Antibody Fv designs against a bacterial cupin domain

The target is a cupin domain-containing protein from bacteria. The site is a stretch of strand and loop near the start of its sequence, together with nearby aromatic side chains. All structures and binding effects described here come from computation, and none has been measured.

Target sequence: MISGPDGQAVFFRAAERFEVPPHAHGAQWGIVVTGMLHLTIDGEPATYEPGETYDIPGGAEHTAILEAGTCVIDVFEDPDRYSAK

Starting Fv: VH: QVQLVQSGAEVKKPGSSVKVSCKASGGLKLTDYIGWVRQAPGQGLEWVGSVFLFGGITNYARKFQGRVTITADKSSNIAYMELTSLRFEDTAVYYCARYRTHLYAEGEEEDDDDVIVWGQGTTVTVSS VL: QSALTQPPSASGSPGQSVTISCTGTYNLIGKRNYVSWYQQHAGKVPKLMIFEVSKRPSGVPDRFSGSKSGNTASLTVSGLQAEDEADYYCSSYEFNTGRTVFGGGTKLTVL

Computed backbone of the complex, before any changes:
Amino acid sequence: MISGPDGQAVFFRAAERFEVPPHAHGAQWGIVVTGMLHLTIDGEPATYEPGETYDIPGGAEHTAILEAGTCVIDVFEDPDRYSAK
Amino acid sequence: QVQLVQSGAEVKKPGSSVKVSCKASGGLKLTDYIGWVRQAPGQGLEWVGSVFLFGGITNYARKFQGRVTITADKSSNIAYMELTSLRFEDTAVYYCARYRTHLYAEGEEEDDDDVIVWGQGTTVTVSS
Amino acid sequence: QSALTQPPSASGSPGQSVTISCTGTYNLIGKRNYVSWYQQHAGKVPKLMIFEVSKRPSGVPDRFSGSKSGNTASLTVSGLQAEDEADYYCSSYEFNTGRTVFGGGTKLTVL
């Protein structure tokens, strides 16, 4: 996890399929490194493969499904949203 | 090896609030869930809500929406459930449970730890 | 009035198999594989027996198995033993709301 005054970047790895329920937060950008990511943003589904990027506007309700073996790098606008402590 | 240790029993009056704590002795991962499940005397298990530590993302059962707040503090490895506007029917044993996912943030090691670990339960009695 | 329906009781003799059903909606059971089964002995905390429909945690004997068909999940206990006498709860996760639901529970009696 890398934190700075302008945002926070986190590497995630899903050893098995992992699903994130509907939620919202500050703006998020990300990229799929391996595997497959299914996002639904404000009810609109899309699938992302390695090398593809995604942009989740701040306040947009979204869900995420990471297939087994998926790795992503997520960047969040709020640097303190996910503590590095 | 991991234990969830909850705060002690509480006796509360109707209309008051209760805050139950749940400490994870083996620590919490950024990608853990802490859930709260209650069981009224002679009744089944009822989900209250949960928090995903990464971002403090909460979901609550519809019947508790507006009366429950679930939080977690990764630095202290303690989760909390606060239930307000207590009613007689809120009398129950309240369990915390940690669900360990197979999602890993950088620096977190894969382990063969239990998928779910339960706390010992906290009895909350609402009585006038 | 749980959205997951279990029979209130089940019974079997030692060595037999018993199956406990858990019926819900497409969104709770049919669409996704989030069904879990918990065993609770009287006065004890619940113990996870099955997760993700059919997976067994380490330490759970293979005579406990799970499956689903359509909107009904099933827990099968084969080779029934006296210590299997307990309450059994299914649960599932409704992805659209992020909420978990427990079934009403089934009291399993070993005759």

Binder residues carry H: for the heavy chain or L: for the light chain, numbered sequentially along each chain. Residues without a prefix belong to the target. Each design is made from and compared with the template, the best design up to that point.

Consider H:G56D + L:F95T. Predicted affinity is about level with that of the starting template, which stays. Position H:56 in CDR-H2 has no stable contact as either residue. In CDR-L3, L:Phe95 lies against Glu19, Val20, Pro21 and Thr63, while the smaller threonine reaches only Glu19, so the ring's wider packing appears dispensable here.

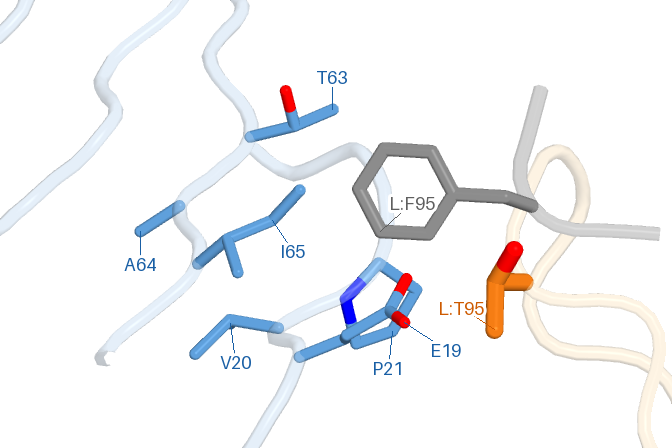
L:F95T near Glu19, Val20 and Pro21, with the old side chain in gray, the new one in orange and target residues in blue. Here and below, any dashes link polar atoms that lie close in one sampled model; some don't hold up in repeat predictions, and the text doesn't count them.

All told, the H:F52P + H:L103M variant is predicted to bind more weakly, and it is set aside. In the template, H:Phe52 of CDR-H2 rests on Phe18, and H:Leu103 of CDR-H3 sits among Phe12, Ala14 and Phe18. The variant cannot be placed reliably on the target. Proline removes an aromatic ring and constrains the backbone, while methionine is more flexible than leucine, so either could disturb this hydrophobic patch.

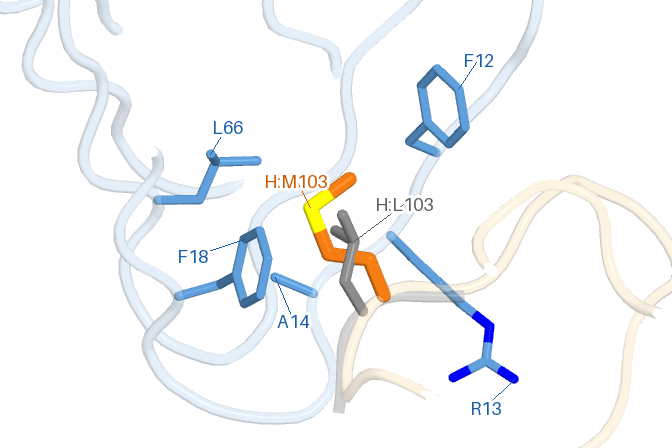
H:L103M with Phe12, Ala14 and Phe18.

In the H:I57V + H:E106D variant, modelled recognition is essentially intact, and the template stands. Valine loses the contact that H:Ile57 of CDR-H2 makes with His23. In CDR-H3, aspartate keeps the hydrogen bonds of H:Glu106 to the backbones of Met1 and Phe11, along with the packing on Phe11. A shorter acid seems able to do the same job.

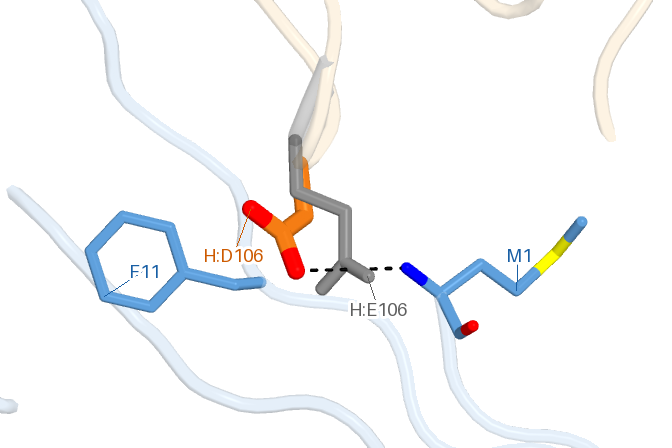
H:E106D with Met1 and Phe11.

The next entry, H:F54R + H:Y104H, brings no real predicted change and is not kept. H:Phe54 in CDR-H2 contacts Val10, Phe12, Phe76 and Tyr82. Arginine gives up Val10 but still lies against the aromatics and adds a salt bridge to Asp74, plausibly an even trade. In CDR-H3, H:His104 keeps the tyrosine's packing and backbone hydrogen bond with Arg13 but loses Ala15.

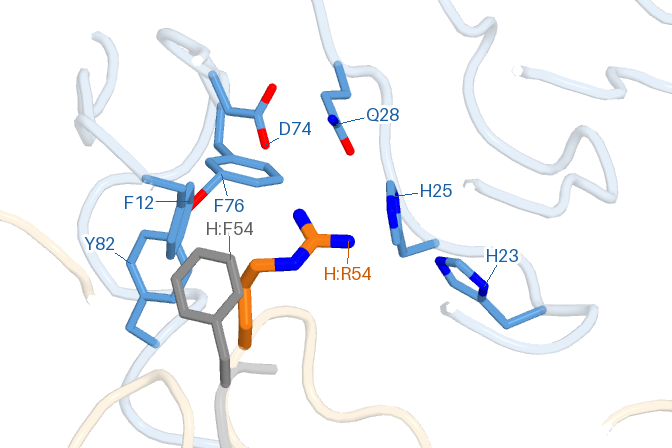
H:F54R with Phe12, Asp74, Phe76 and Tyr82.

With H:G55L, the modelled interface is better, and this design becomes the template. H:Gly55 in CDR-H2 only grazes Arg81 and Tyr82, whereas leucine packs against His25 and Phe76. The gain probably comes from filling space beside these rings with a nonpolar side chain where there was none.

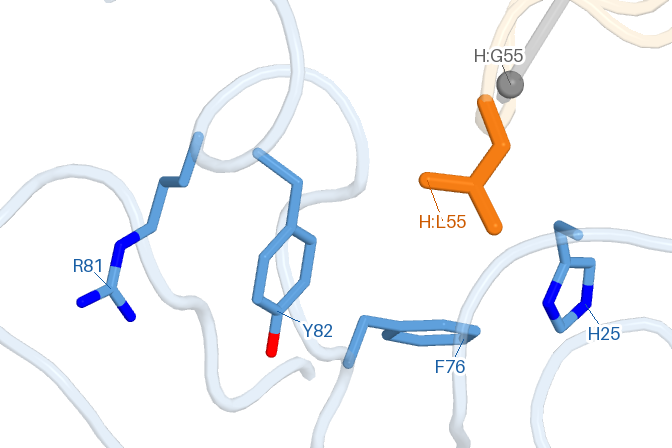
H:G55L with His25, Phe76, Arg81 and Tyr82.

From what the model says, L:T97I likely has no effect on binding, so it is left out. Neither threonine nor isoleucine at this CDR-L3 position stays in contact with the target, leaving the added hydrophobic surface nothing to meet.

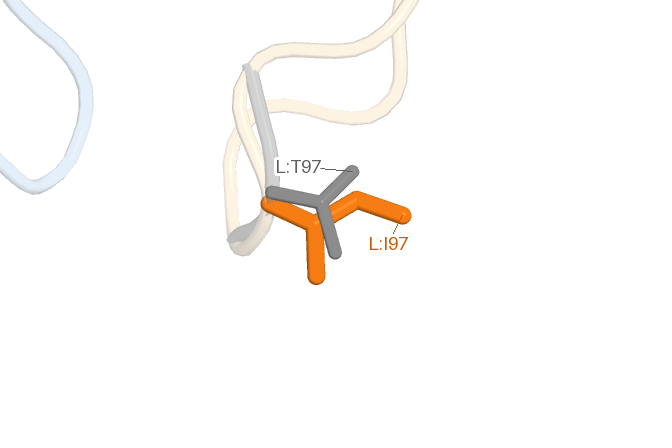
L:T97I, with no target residue close enough to be drawn.

Consider L:F95R. Predicted affinity is lowered, and the phenylalanine stays. Arginine forms a salt bridge with Glu19 and touches Ile65, but gives up Val20, Pro21 and Thr63, and L:Arg32 of CDR-L1 stops packing on Glu19. Threonine shed the same ring contacts without evident cost, so the trouble may be a second positive side chain competing with L:Arg32 for Glu19.

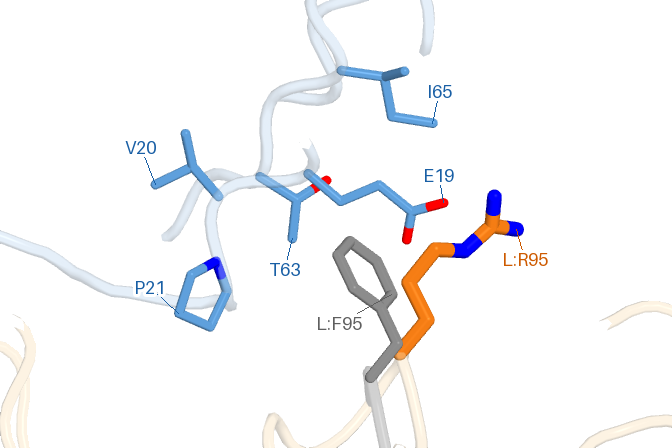
L:F95R with Glu19, Val20, Pro21 and Ile65.

All told, H:E110N + L:Y93L is expected to bind about as well as the template, which is retained. Asparagine loses the salt bridge and packing between H:Glu110 of CDR-H3 and Arg13. Leucine only brushes Pro21, where L:Tyr93 of CDR-L3 packed, and H:Phe52 loses its contact with Phe18. None of these contacts appears essential in this setting.

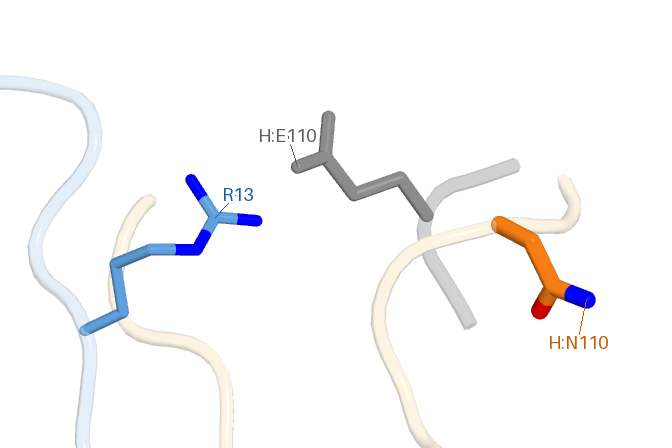
H:E110N with Arg13.

In the H:L103T + L:G98E variant, predicted recognition is far poorer, with no dependable bound pose, and the design is dropped. Threonine is smaller and more polar than leucine, probably a poor match for Phe12, Ala14 and Phe18. Glutamate also adds bulk and charge in CDR-L3, where L:Gly98 just reaches Pro21, so the loss cannot be assigned to either mutation.

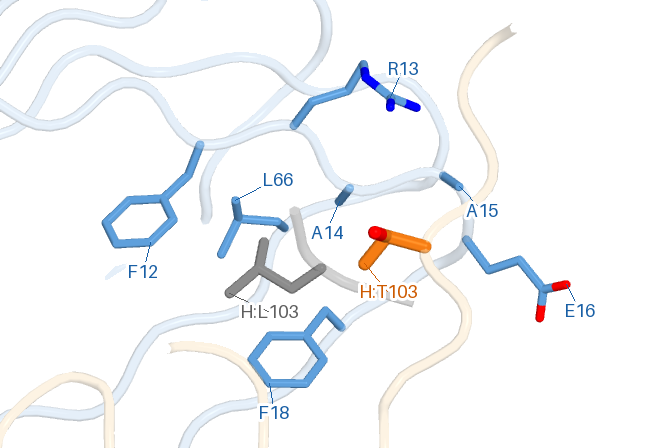
H:L103T laid onto the template's pose, with Phe12, Ala14 and Phe18.

The entry for H:L103F + H:E106T is a large predicted regression and is not carried forward. Its placement on the target is too uncertain to show contacts. Phenylalanine may be too bulky for the leucine's space between Phe12 and Phe18, while threonine removes the acid beside Phe11 and branches close to a hydrogen-bonded backbone. Either could unsettle CDR-H3.

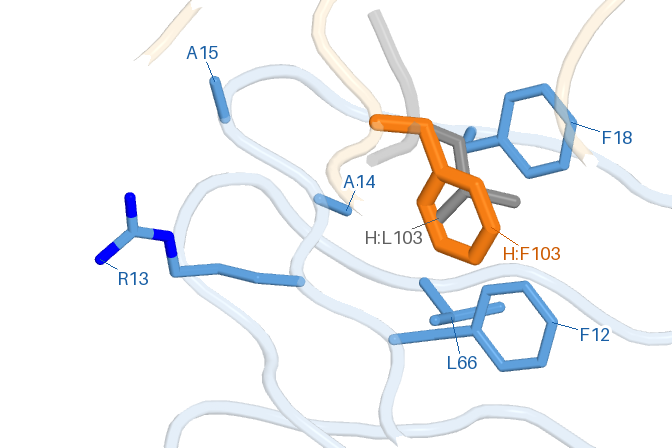
H:L103F with Phe12, Ala14 and Phe18.

With H:F52W + L:K55D, the modelled interface is about as good as before, and the template holds. Tryptophan keeps the contact with Phe18 and extends to Val20, while H:Leu55 picks up Arg81. In CDR-L2, aspartate loses the salt bridge from L:Lys55 to Glu16. These changes may cancel, or each may matter little.

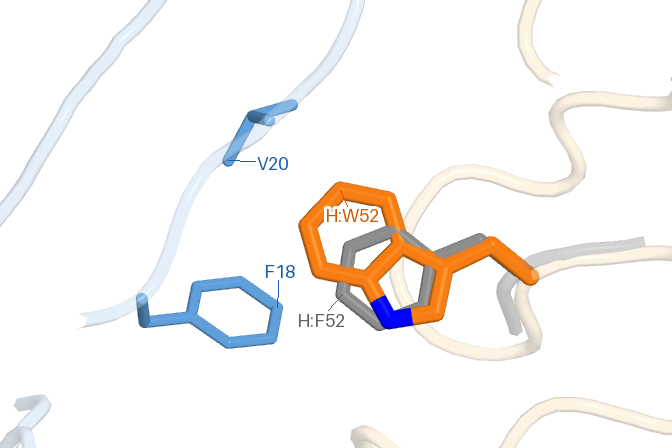
H:F52W with Phe18 and Val20.

From what the model says, H:G56D alone likely leaves binding unchanged, and it is not adopted. Glycine had no lasting contact, and aspartate only skims Arg81, although the backbone of H:Leu55 gains a hydrogen bond to that residue. The opposite charges form no salt bridge, which may be why nothing is gained.

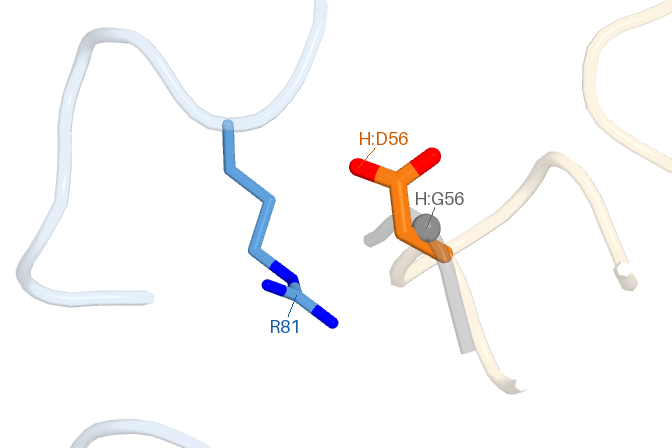
H:G56D with Arg81.

Consider H:Y104F. Predicted affinity is neither raised nor lowered appreciably, so tyrosine remains. Phenylalanine keeps the backbone hydrogen bond to Arg13 and the contact with Ala15, and also packs on Arg13. Taken with the earlier histidine, this suggests that the backbone pairing matters more than the type of ring or its hydroxyl.

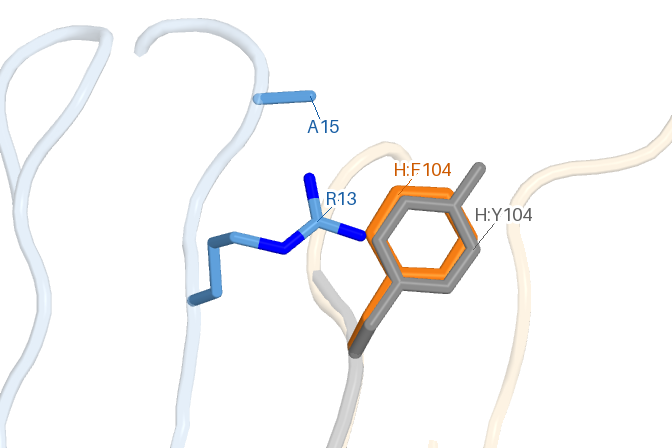
H:Y104F with Arg13 and Ala15.

All told, H:Y33W + H:H102G is predicted to bind more strongly and becomes the template. In CDR-H1, H:Tyr33 hardly reaches Phe18 and Pro21, while the larger tryptophan packs on Pro21. In CDR-H3, glycine keeps the backbone hydrogen bond to Ala15 but loses the histidine's packing and hydrogen bond with Glu16. L:Lys55 also loses its bridge to Glu16, and L:Tyr34 gains packing on Glu19. Better cover of the proline or a freer loop could explain the gain, but the mutations are not tested separately.

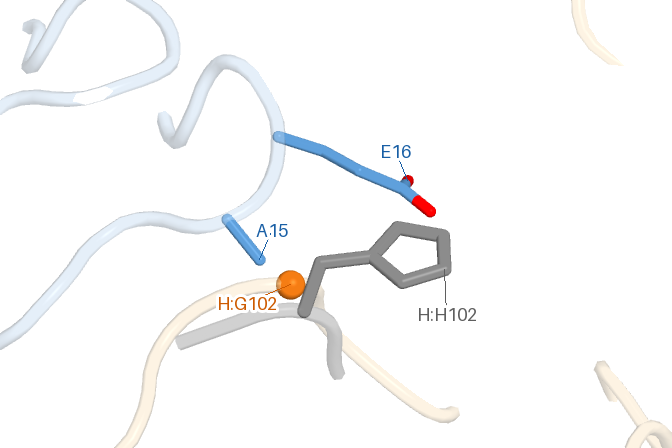
H:H102G with Ala15 and Glu16.

In the H:F54H + H:E106H variant, computed recognition is much poorer, and the template is kept. H:His54 still contacts Phe12 and Phe76 and adds Tyr82. H:His106 retains the backbone bond to Phe11 but no longer packs against it. These modest shifts do not account for so large a loss. Since arginine was tolerated at H:54, removing the acid at H:106 is a reasonable suspect, though unproven.

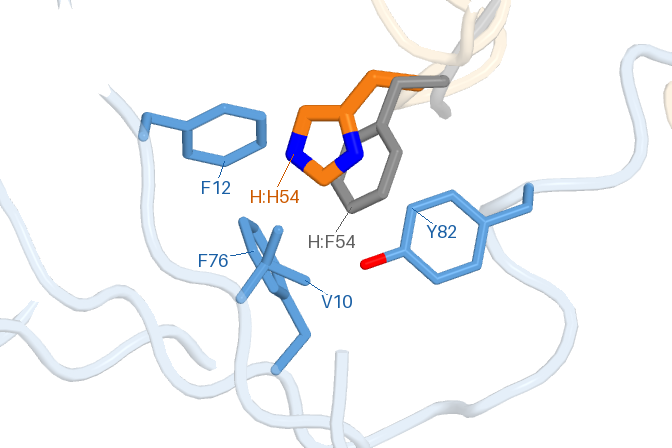
H:F54H with Val10, Phe12, Phe76 and Tyr82.

The entry for L:Y93R + L:F95T is a steep predicted decline, without a reliable pose, and is discarded. In this template L:Tyr93 only grazes Pro21, while L:Phe95 covers Glu19, Val20, Pro21, Thr63 and Ile65. L:F95T was tolerated earlier, so the cause may be the arginine, the loss of both CDR-L3 rings together, or the changed template.

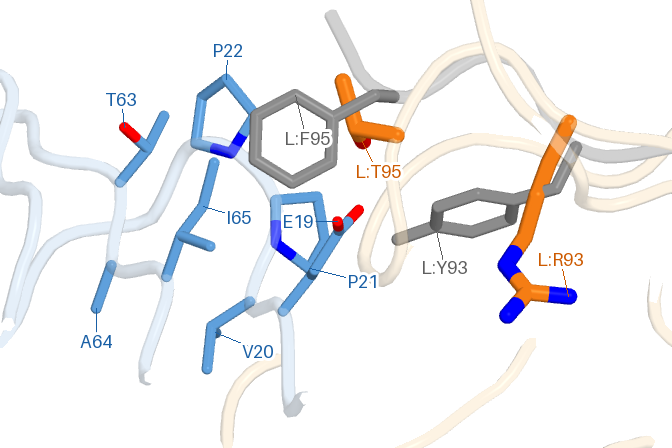
L:Y93R + L:F95T laid onto the template's pose, with Glu19, Val20, Pro21 and Thr63.

With L:K31N + L:Y93K, the modelled interface is better, and both mutations are carried forward. Position L:31 in CDR-L1 makes no stable contact before or after, and L:Lys93 loses the tyrosine's faint touch on Pro21. Elsewhere, H:Asn59 gains packing on Pro21, H:Tyr104 packs on Arg13, and H:Glu106 hydrogen-bonds to the Met1 backbone. L:Tyr34 loses its hydrogen bond to Glu19, and L:Phe95 leaves Glu19 and Val20. The benefit looks indirect, perhaps a shift in how the Fv sits, and neither mutation can be credited alone.

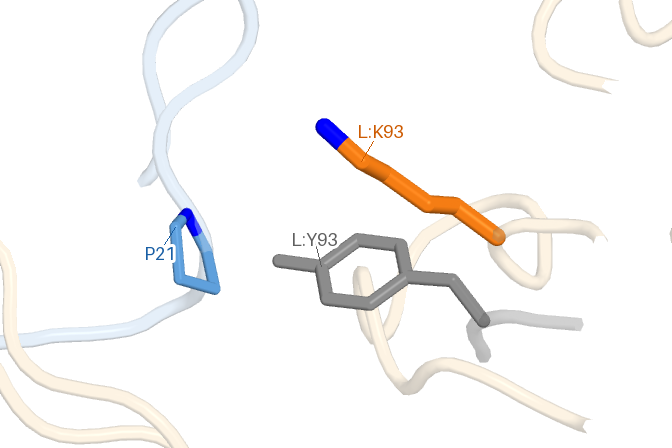
L:Y93K with Pro21.

This last template is the best design overall, combining H:Y33W + H:G55L + H:H102G + L:K31N + L:Y93K. It is predicted to bind far better than the starting Fv, with a confidently modelled interface.

Final Fv: VH: QVQLVQSGAEVKKPGSSVKVSCKASGGLKLTDWIGWVRQAPGQGLEWVGSVFLFLGITNYARKFQGRVTITADKSSNIAYMELTSLRFEDTAVYYCARYRTGLYAEGEEEDDDDVIVWGQGTTVTVSS VL: QSALTQPPSASGSPGQSVTISCTGTYNLIGNRNYVSWYQQHAGKVPKLMIFEVSKRPSGVPDRFSGSKSGNTASLTVSGLQAEDEADYYCSSKEFNTGRTVFGGGTKLTVL

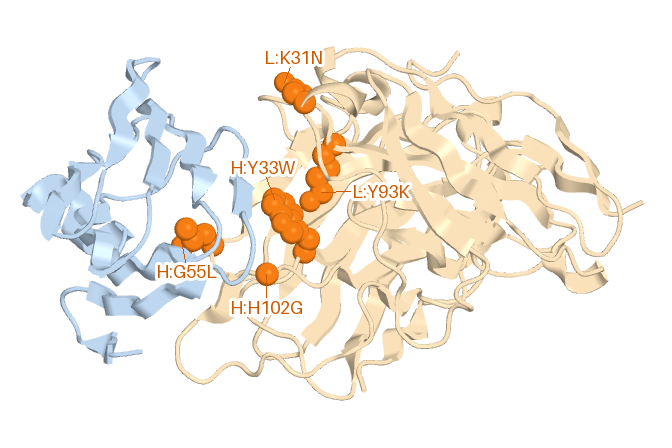
The final complex, with the target in pale blue, the binder in pale orange and side chains that differ from the start as orange spheres.

The predictions favor a binder whose CDR-H3 runs along the target's backbone, with H:102, H:104 and H:106 hydrogen-bonding to Ala15, Arg13 and Phe11. Glycine serves at H:102, several kinds of ring at H:104, and either acid at H:106. Hydrophobic packing surrounds this pairing: leucine at H:103 among Phe12, Ala14 and Phe18, an aromatic at H:52 on Phe18, and phenylalanine at H:54, or arginine with its bridge to Asp74, against Phe12 and Phe76. Leucine at H:55 beside Phe76 is the only gain traced to a single mutation. Tryptophan at H:33 on Pro21 and lysine at L:93 are each favored as part of a pair.

The predictions argue against arginine at L:95, near the Glu19 that L:Arg32 already engages. They also discourage replacing H:Leu103, removing the acid at H:106, placing proline at H:52 or glutamate at L:98, and combining L:Y93R + L:F95T, although this evidence comes from paired mutations. The salt bridges to Arg13 and Glu16 appear expendable, and the substitutions tried at H:56 and L:97 bring no predicted benefit.